Reading a nanobody interface with a bacterial ATP-binding protein

The target is a bacterial ATP-binding protein: MPKVIMTCGRICSGKSTYALKLREELGAVILSVDELMLDILGGDIGDMHDEYVRRTEAYLYKKSAEMIAAGTDVILDWGFWTRQERDFAREFYRSRGIACEFHYITVDDEEWERRVKKRNTEVAAGRSDAYFIDEGLAAKFRGIFEEPEDGEMDLVIK

The starting design is a nanobody (VHH) of 125 residues: QVQLVESGGGLVQTGGSLRLSCAASGRTSGLKYMGWFRQAPGKEREFVSSIELDLDVTFYANSVKGRFTISRDNAKNTVYLQMNSLKAEDTAVYYCAADRDGSGDYDDEEGFDYWGQGTQVTVSS

Here is the predicted structure of the unmutated complex.
């Protein structure tokens, strides 16, 4: 019985590493908004970013349902930063009779800051294609993530 | 650039039904959500129901879940609210609203960019 697993966590929380491990364990397919947008559209697309995220998410939601019907487990590896994004996903799958669950990959503030600093060092040294996260961007990312409430997540990973 | 026109309000007895319609015109492509809010006398406006227009995902306030159904006719750019088992507490002005850019959540009044004039629903005992 295939299911959809949605990863939730801050940027730099290790969601993508966790998703790769889970894919191997389940024989699943990972659907990633960031990966698709980078491969198709490249880096900075300016004012169109939010619209293309919206379109990409809508497409991948529909594709995930098709994959489930074909018997394939699916992992959604994208934002899910707000409670309402998470509610949307649950209702989409509930209304279609598709089993789904959220896995929350946690990181405390001190460890998060260390991971952001490490990422920035690697970007500055040319060892990573990721983007640099300055103090302003870090504060924005910290502010837009809505911590899950008690009982909201199906599994919590430290 | 989007006009929303509500219809279907009126007077109905407790236990009765009404169907509200909201016709959208103008530049309707790219709308993310359409939905309904209501305001009873002396109260703040509150979320009732919404539908996300890309995937037809629907949302309801707890107070109306199971009694109200939101739906749409994509060909007519029209959203409907079927209200069954009406109670006196449902008496309010009902407003249609729409959100274009996905900046609003499914139930966040401040994120909705376009509003209709409202239609009165009165439920008498």
């Amino acid at each position: 019985m295939p299911k959809v697993i949605m990863t939730c966590g801050r940027i730099c929380s290790g969601k993508s590493t966790y998703a790769l491990k889970l894919r191997e364990e389940l024989g699943a397919v990972i659907l990633s908004v960031d990966e698709l947008m980078l491969d198709i559209l490249g880096g900075d697309i300016g004012d169109m970013h939010d619209e293309y995220v919206r379109r990409t998410e809508a497409y991948l939601y529909k594709k995930s349902a098709e994959m489930i019907a074909a018997g394939t487990d699916v992992i959604l590896d994208w934002g899910f930063w707000t409670r309402q994004e998470r509610d949307f996903a649950r209702e989409f799958y509930r209304s279609r009779g598709i089993a789904c669950e959220f896995h929350y990959i946690t990181v405390d503030d001190e460890e998060w800051e260390r991971r952001v600093k490490k990422r920035n060092t690697e970007v500055a040294a040319g060892r990573s294609d990721a983007y640099f996260i300055d103090e302003g961007l870090a504060a924005k990312f910290r502010g837009i993530f809505e911590e899950p409430e008690d009982g909201e997540m199906d599994l919590v990973i430290k | 650039q989007v006009q929303l026109v509500e219809s279907g309000g009126g007077l109905v007895q407790t236990g009765g039904s009404l169907r509200l319609s909201c016709a959208a015109s103008g530049r309707t492509s790219g709308l993310k959500y359409m939905g309904w809010f209501r305001q009873a006398p002396g109260k703040e406006r509150e979320f009732v129901s919404s539908i996300e227009l890309d995937l037809d995902v629907t949302f309801y306030a707890n107070s109306v879940k199971g009694r109200f159904t939101i739906s749409r006719d994509n060909a007519k750019n029209t959203v409907y609210l079927q209200m069954n088992s009406l109670k006196a507490e449902d008496t309010a002005v009902y407003y249609c609203a729409a959100d274009r850019d996905g900046s609003g959540d499914y139930d966040d009044e401040e994120g909705f960019d376009y509003w209709g004039q409202g239609t009165q629903v009165t439920v008498s005992s």

All structures and binding outcomes here come from computation, and none has been measured. Residues are numbered sequentially along each chain, not by an antibody scheme.

The nanobody sits against a helical face of the target. From its CDR2 loop, Leu55 lies among the target's Ala58, Tyr61, Lys62, Phe88 and Phe92, while binder Glu52, Val57 and Phe59 gather around that same Phe88. The target's Arg54 forms a salt bridge with binder Asp54 and backbone hydrogen bonds with binder Gly30, Leu31 and Arg100, and lies close to Lys32 of CDR1. In CDR3, Asp105 and Tyr106 rest against target Gln84, and the tyrosine also reaches target Asp87. Each candidate is made from, and compared with, the best design so far, called the baseline.

1. Glu52Phe with Ser103Arg is a predicted regression from the baseline. In CDR2, Phe52 rests on target Phe88 as the glutamate did. In CDR3, Arg103 only grazes target Arg54, where the serine had no lasting contact. Binder Gly30 and Leu31 lose their backbone hydrogen bonds to Arg54, and binder Lys32 no longer holds its charge near it. The pair may unsettle this region, but neither swap can be blamed alone, and both are set aside.

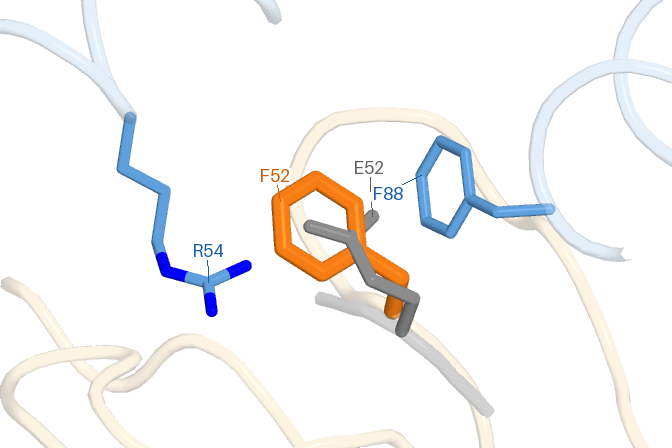
Glu52Phe is shown with the old side chain in gray, the new one in orange, and target Arg54 and Phe88 in blue. These views use one predicted model apiece and draw its polar contacts as dashes; the text goes by what most predictions agree on, which may be fewer bonds.

2. Thr58Lys is predicted to leave the complex about as stable as before. Either side chain at this CDR2 position merely brushes target Glu91, so the opposite charges yield no salt bridge. Binder Leu31 loses its backbone hydrogen bond to target Arg54 at no evident cost. The baseline keeps Thr58.

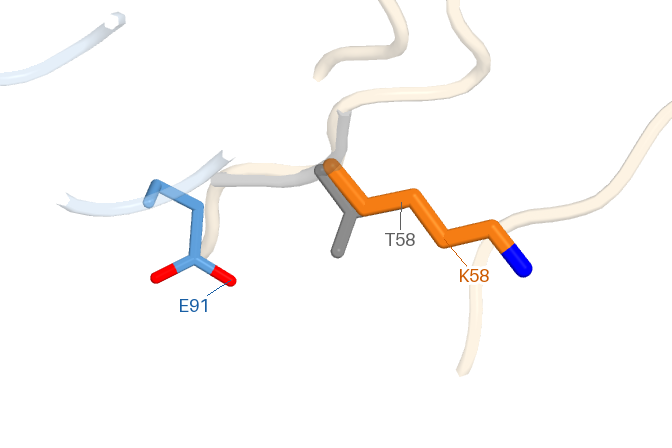
Thr58Lys is shown beside target Glu91.

3. The Asp54Thr candidate and the baseline are expected to bind about equally. The CDR2 aspartate's salt bridge with target Arg54 gives way to a neutral threonine that only skims target Arg54 and Ala58. Binder Leu31 also loses its hydrogen bond to Arg54, while the like charge of binder Lys32 is no longer close. These effects may offset each other, or the exposed salt bridge may be worth little. Asp54 stays.

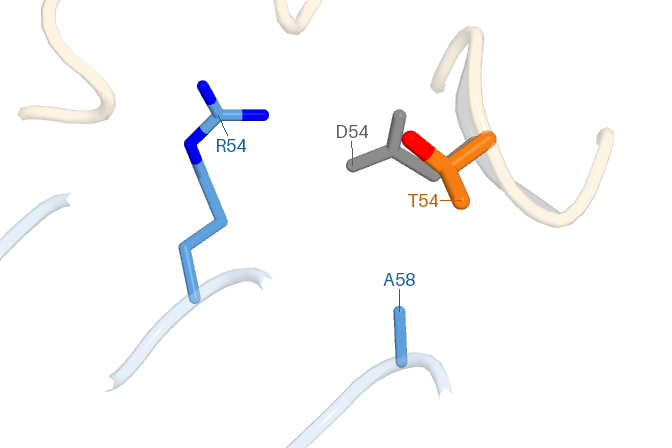
Asp54Thr appears with target Arg54 and Ala58.

4. Relative to the baseline, Phe59Pro with Tyr106Asp greatly weakens the predicted association. Binder Phe59 had covered target Phe88 and Glu91, and binder Tyr106 had lain against target Gln84 and Asp87, hydrogen bonding to the latter. The candidate cannot be placed reliably, so its contacts are unknown. Plausibly, removing both rings costs packing, proline distorts the backbone, and the new aspartate repels Asp87, but these effects cannot be separated. Neither swap is kept.

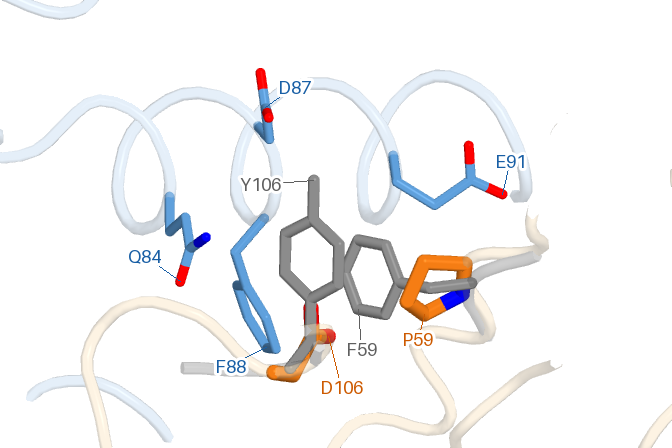
Phe59Pro and Tyr106Asp are laid onto the earlier design's pose, with target Gln84, Asp87, Phe88 and Glu91.

5. With Asp105Ser and Tyr106Phe in place, the binder is predicted to hold the target more tightly. In CDR3, Ser105 keeps the aspartate's packing against target Gln84 and adds a hydrogen bond to it. Phe106 still lies on target Gln84 and Asp87, giving up the tyrosine's hydrogen bond to Asp87 and gaining a backbone one to Gln84. The hydroxyl thus looks dispensable, and shedding a negative charge near an acidic part of the target may help. The credit belongs to the pair, and both swaps enter the baseline.

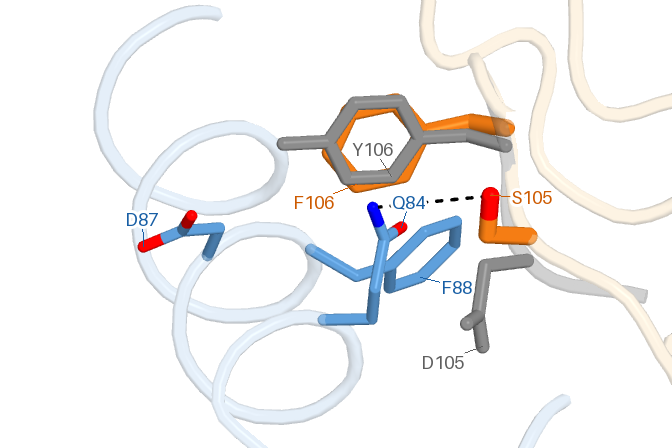
Tyr106Phe and Asp105Ser are shown with target Gln84, Asp87 and Phe88.

6. Gly102Pro with Ser105Asn brings no clear change from the baseline in predicted binding. Gly102 in CDR3 had no stable contact, whereas the proline ring settles against target Asp50, Glu51 and Arg54. Binder Asn105 stays against target Gln84 but lacks the serine's hydrogen bond. A gain and a loss may cancel, or both may be small. The baseline stands.

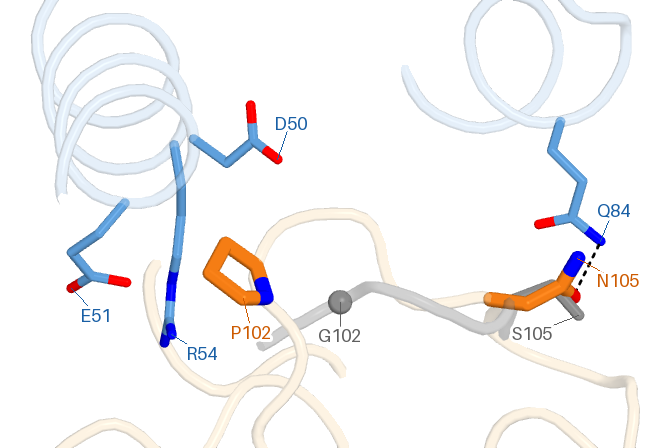
Gly102Pro and Ser105Asn appear with target Asp50, Glu51, Arg54 and Gln84, with the old binder laid onto the new pose.

7. Lys32Tyr leaves the computed stability of the complex about the same. The CDR1 tyrosine leans on target Arg54 as the lysine did, without putting two positive charges together. However, Arg54 loses its backbone hydrogen bonds with binder Gly30 and Leu31, and binder Asp54 moves its salt bridge from Arg54 to target Lys62. Any relief from repulsion may be spent in that rearrangement. The candidate is not adopted.

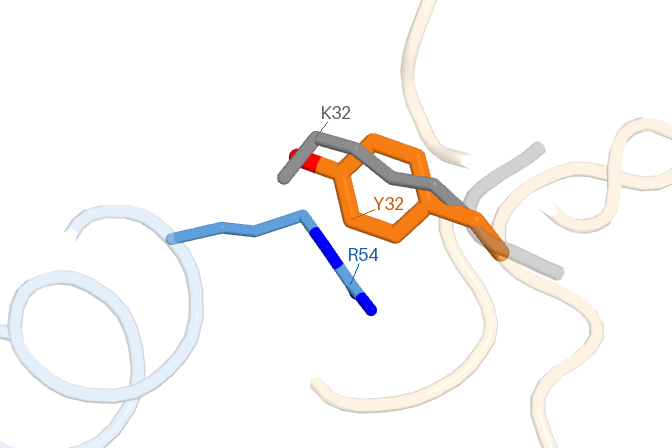
Lys32Tyr is shown beside target Arg54.

8. The candidate combining Lys32Tyr and Gly102Pro is predicted to bind tighter than the baseline. Binder Tyr32 again rests on target Arg54, with the same lost CDR1 hydrogen bonds and the same switch of binder Asp54 to target Lys62. Now binder Pro102 presses against target Asp50 and Glu51 and makes a backbone hydrogen bond to Arg54, which also gains a salt bridge with binder Glu52. The arginine thus has an aromatic ring, a backbone acceptor and a carboxylate around it, all suited to its flat, positive tip. Since neither swap brought a gain in its earlier setting, they may be cooperating, though Gly102Pro is untested alone. Both are carried forward.

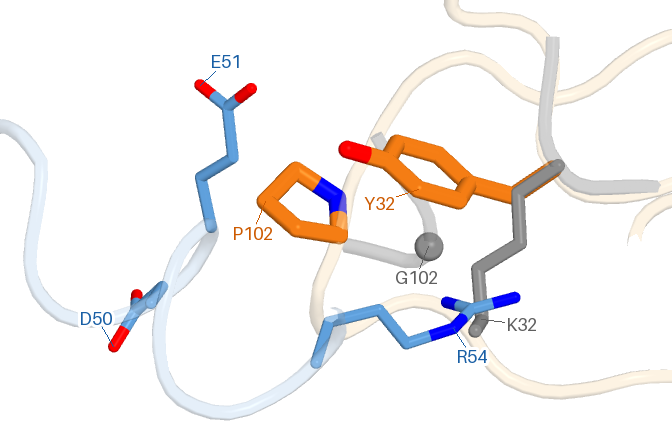
Gly102Pro and Lys32Tyr appear with target Asp50, Glu51 and Arg54, with the old binder laid onto the new pose.

9. Compared with the baseline, Leu55Trp sharply weakens the modelled association. The CDR2 leucine nestles among target Ala58, Tyr61, Lys62, Phe88 and Phe92, and in this baseline also makes a backbone hydrogen bond to target Arg96. No trustworthy binding arrangement emerges with tryptophan. The likely reason is size, since a largely hydrophobic pocket that fits leucine may have no room for an indole. Leu55 remains.

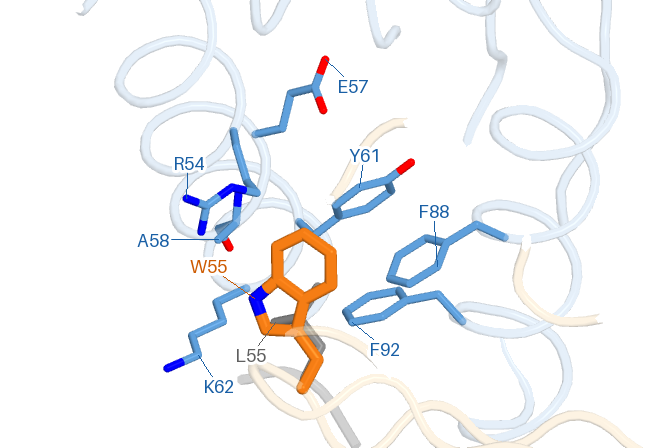
Leu55Trp is shown among target Arg54, Glu57, Ala58, Tyr61, Lys62, Phe88 and Phe92.

10. Once Ser103Arg is introduced, the binder is expected to grip the target more tightly. The CDR3 serine had no persistent partner, but the long, positive arginine reaches target Asp50, lying against it and forming a salt bridge. In candidate 1, the same swap came with Glu52Phe and only grazed target Arg54. Perhaps the neighbouring Pro102 now orients the loop toward Asp50, although other positions differ too. Here the swap is isolated, so it earns the credit and joins the baseline.

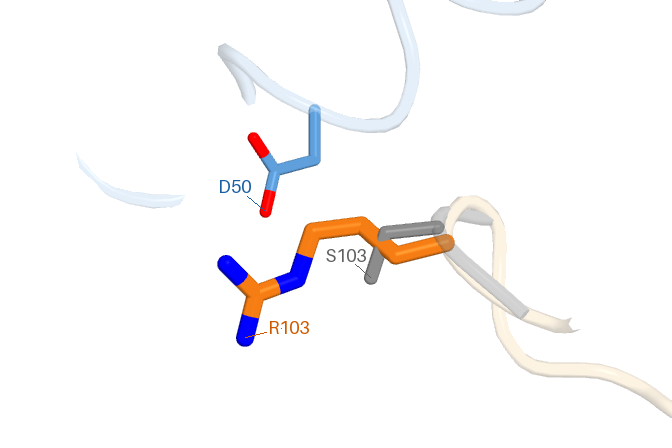
Ser103Arg is shown with target Asp50.

11. Glu52Phe with Ser105Asn amounts to no real change from the baseline in modelled binding. Binder Phe52 gives up the glutamate's salt bridge with target Arg54, but packs against that arginine as well as target Phe88, and binder Tyr33 gains a hydrogen bond to Arg54. These contacts may compensate for the lost charge pair. Binder Ser105 by now only rests against target Gln84, and asparagine does likewise. Neither swap is taken up.

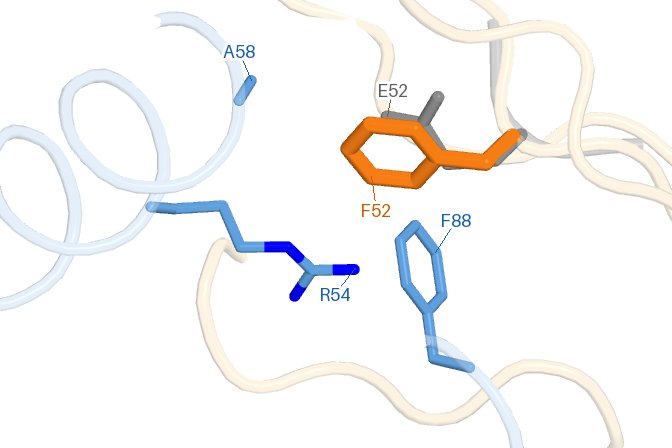
Glu52Phe appears with target Arg54, Ala58 and Phe88.

12. Leu55Phe with Asp107Phe is predicted to destabilize the complex. Binder Phe55 retains target Ala58, Tyr61, Phe92 and the backbone bond to Arg96, but loses Lys62 and Phe88. In CDR3, Phe107 hardly reaches target Gln84, to which the aspartate had hydrogen bonded. Binder Asp54 also loses its salt bridge to Lys62. Binder Pro102 trades its hydrogen bond with target Arg54 for packing, and binder Ser105 does the reverse at Gln84. A poor fit for rings at position 55 would agree with Leu55Trp, but the swap at 107 may contribute. Both are dropped.

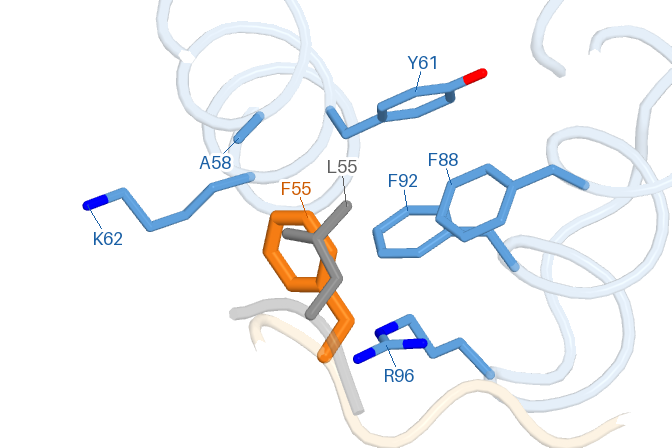
Leu55Phe is shown among target Ala58, Tyr61, Lys62, Phe88, Phe92 and Arg96.

13. The candidate carrying Glu52Phe and Asp107Ser is computed to bind about as well as the baseline. Binder Phe52 again replaces a salt bridge to target Arg54 with packing while staying on target Phe88, and this time binder Gly104 gains a backbone hydrogen bond to Arg54. Binder Ser107 preserves the hydrogen bond to target Gln84, suggesting that this contact needs no charge. The baseline is retained.

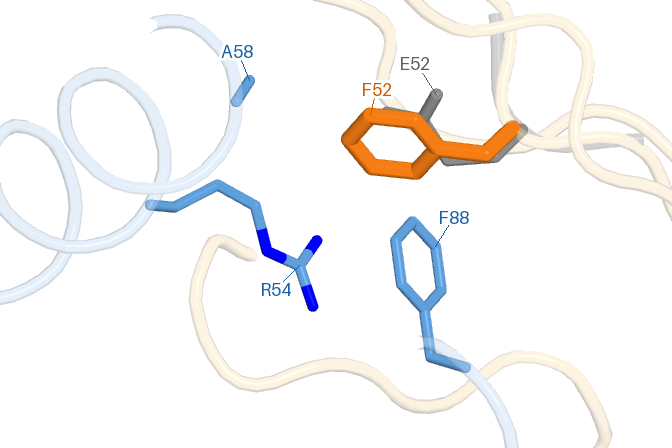
Glu52Phe is drawn beside target Arg54, Ala58 and Phe88.

14. Relative to the baseline, Asp54Glu with Thr58Lys does not appreciably alter the predicted association. In CDR2, the longer glutamate maintains the salt bridge with target Lys62, while Lys58, like the threonine, scarcely meets target Glu91. The contacts are essentially the same, and neither swap is kept.

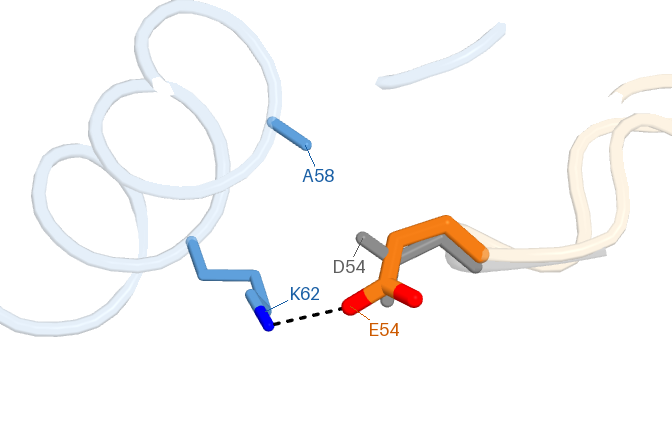
Asp54Glu appears with target Ala58 and Lys62.

15. With Asp54Glu alone, the binder is expected to hold the target much as before. Either acid pairs with target Lys62, whose flexible side chain can probably accommodate the difference in length. This also suggests that Thr58Lys masked nothing in the previous candidate. Asp54 stays.

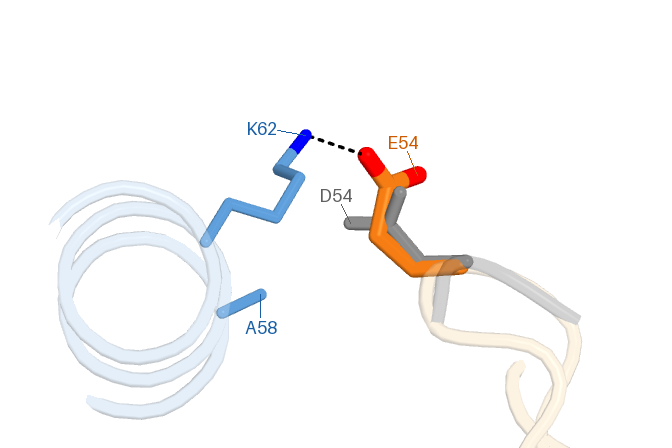
Asp54Glu is drawn beside target Ala58 and Lys62.

The best design overall is candidate 10, which carries Lys32Tyr, Gly102Pro, Ser103Arg, Asp105Ser and Tyr106Phe. It is predicted to bind far better than the starting design, and its interface is modelled with confidence.

Its sequence is: QVQLVESGGGLVQTGGSLRLSCAASGRTSGLYYMGWFRQAPGKEREFVSSIELDLDVTFYANSVKGRFTISRDNAKNTVYLQMNSLKAEDTAVYYCAADRDPRGSFDDEEGFDYWGQGTQVTVSS

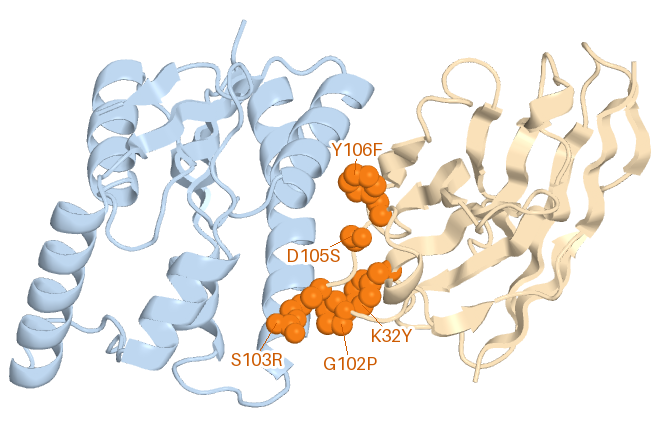
The whole final complex is shown with the target in pale blue, the binder in pale orange, and side chains that differ from the start as orange spheres.

Against this target, the predictions favor a hydrophobic CDR2 anchor: leucine at binder position 55, with Val57 and Phe59 covering the area around target Phe88. They also favor surrounding target Arg54 with compatible partners, particularly binder Tyr32 and Pro102 together. In that setting, arginine at binder position 103 adds a salt bridge to target Asp50. Near target Gln84 and Asp87, the preferred binder combination is a small, neutral serine at 105 and phenylalanine at 106, with a hydrogen-bonding side chain retained at 107.

Other binder positions look permissive. Position 54 takes either acid opposite target Lys62, position 58 takes threonine or lysine, and in the later designs position 52 appears to accept glutamate or phenylalanine. The predictions argue against tryptophan at 55, against phenylalanines at 55 and 107 together, and against jointly replacing the rings at 59 and 106 with proline and aspartate.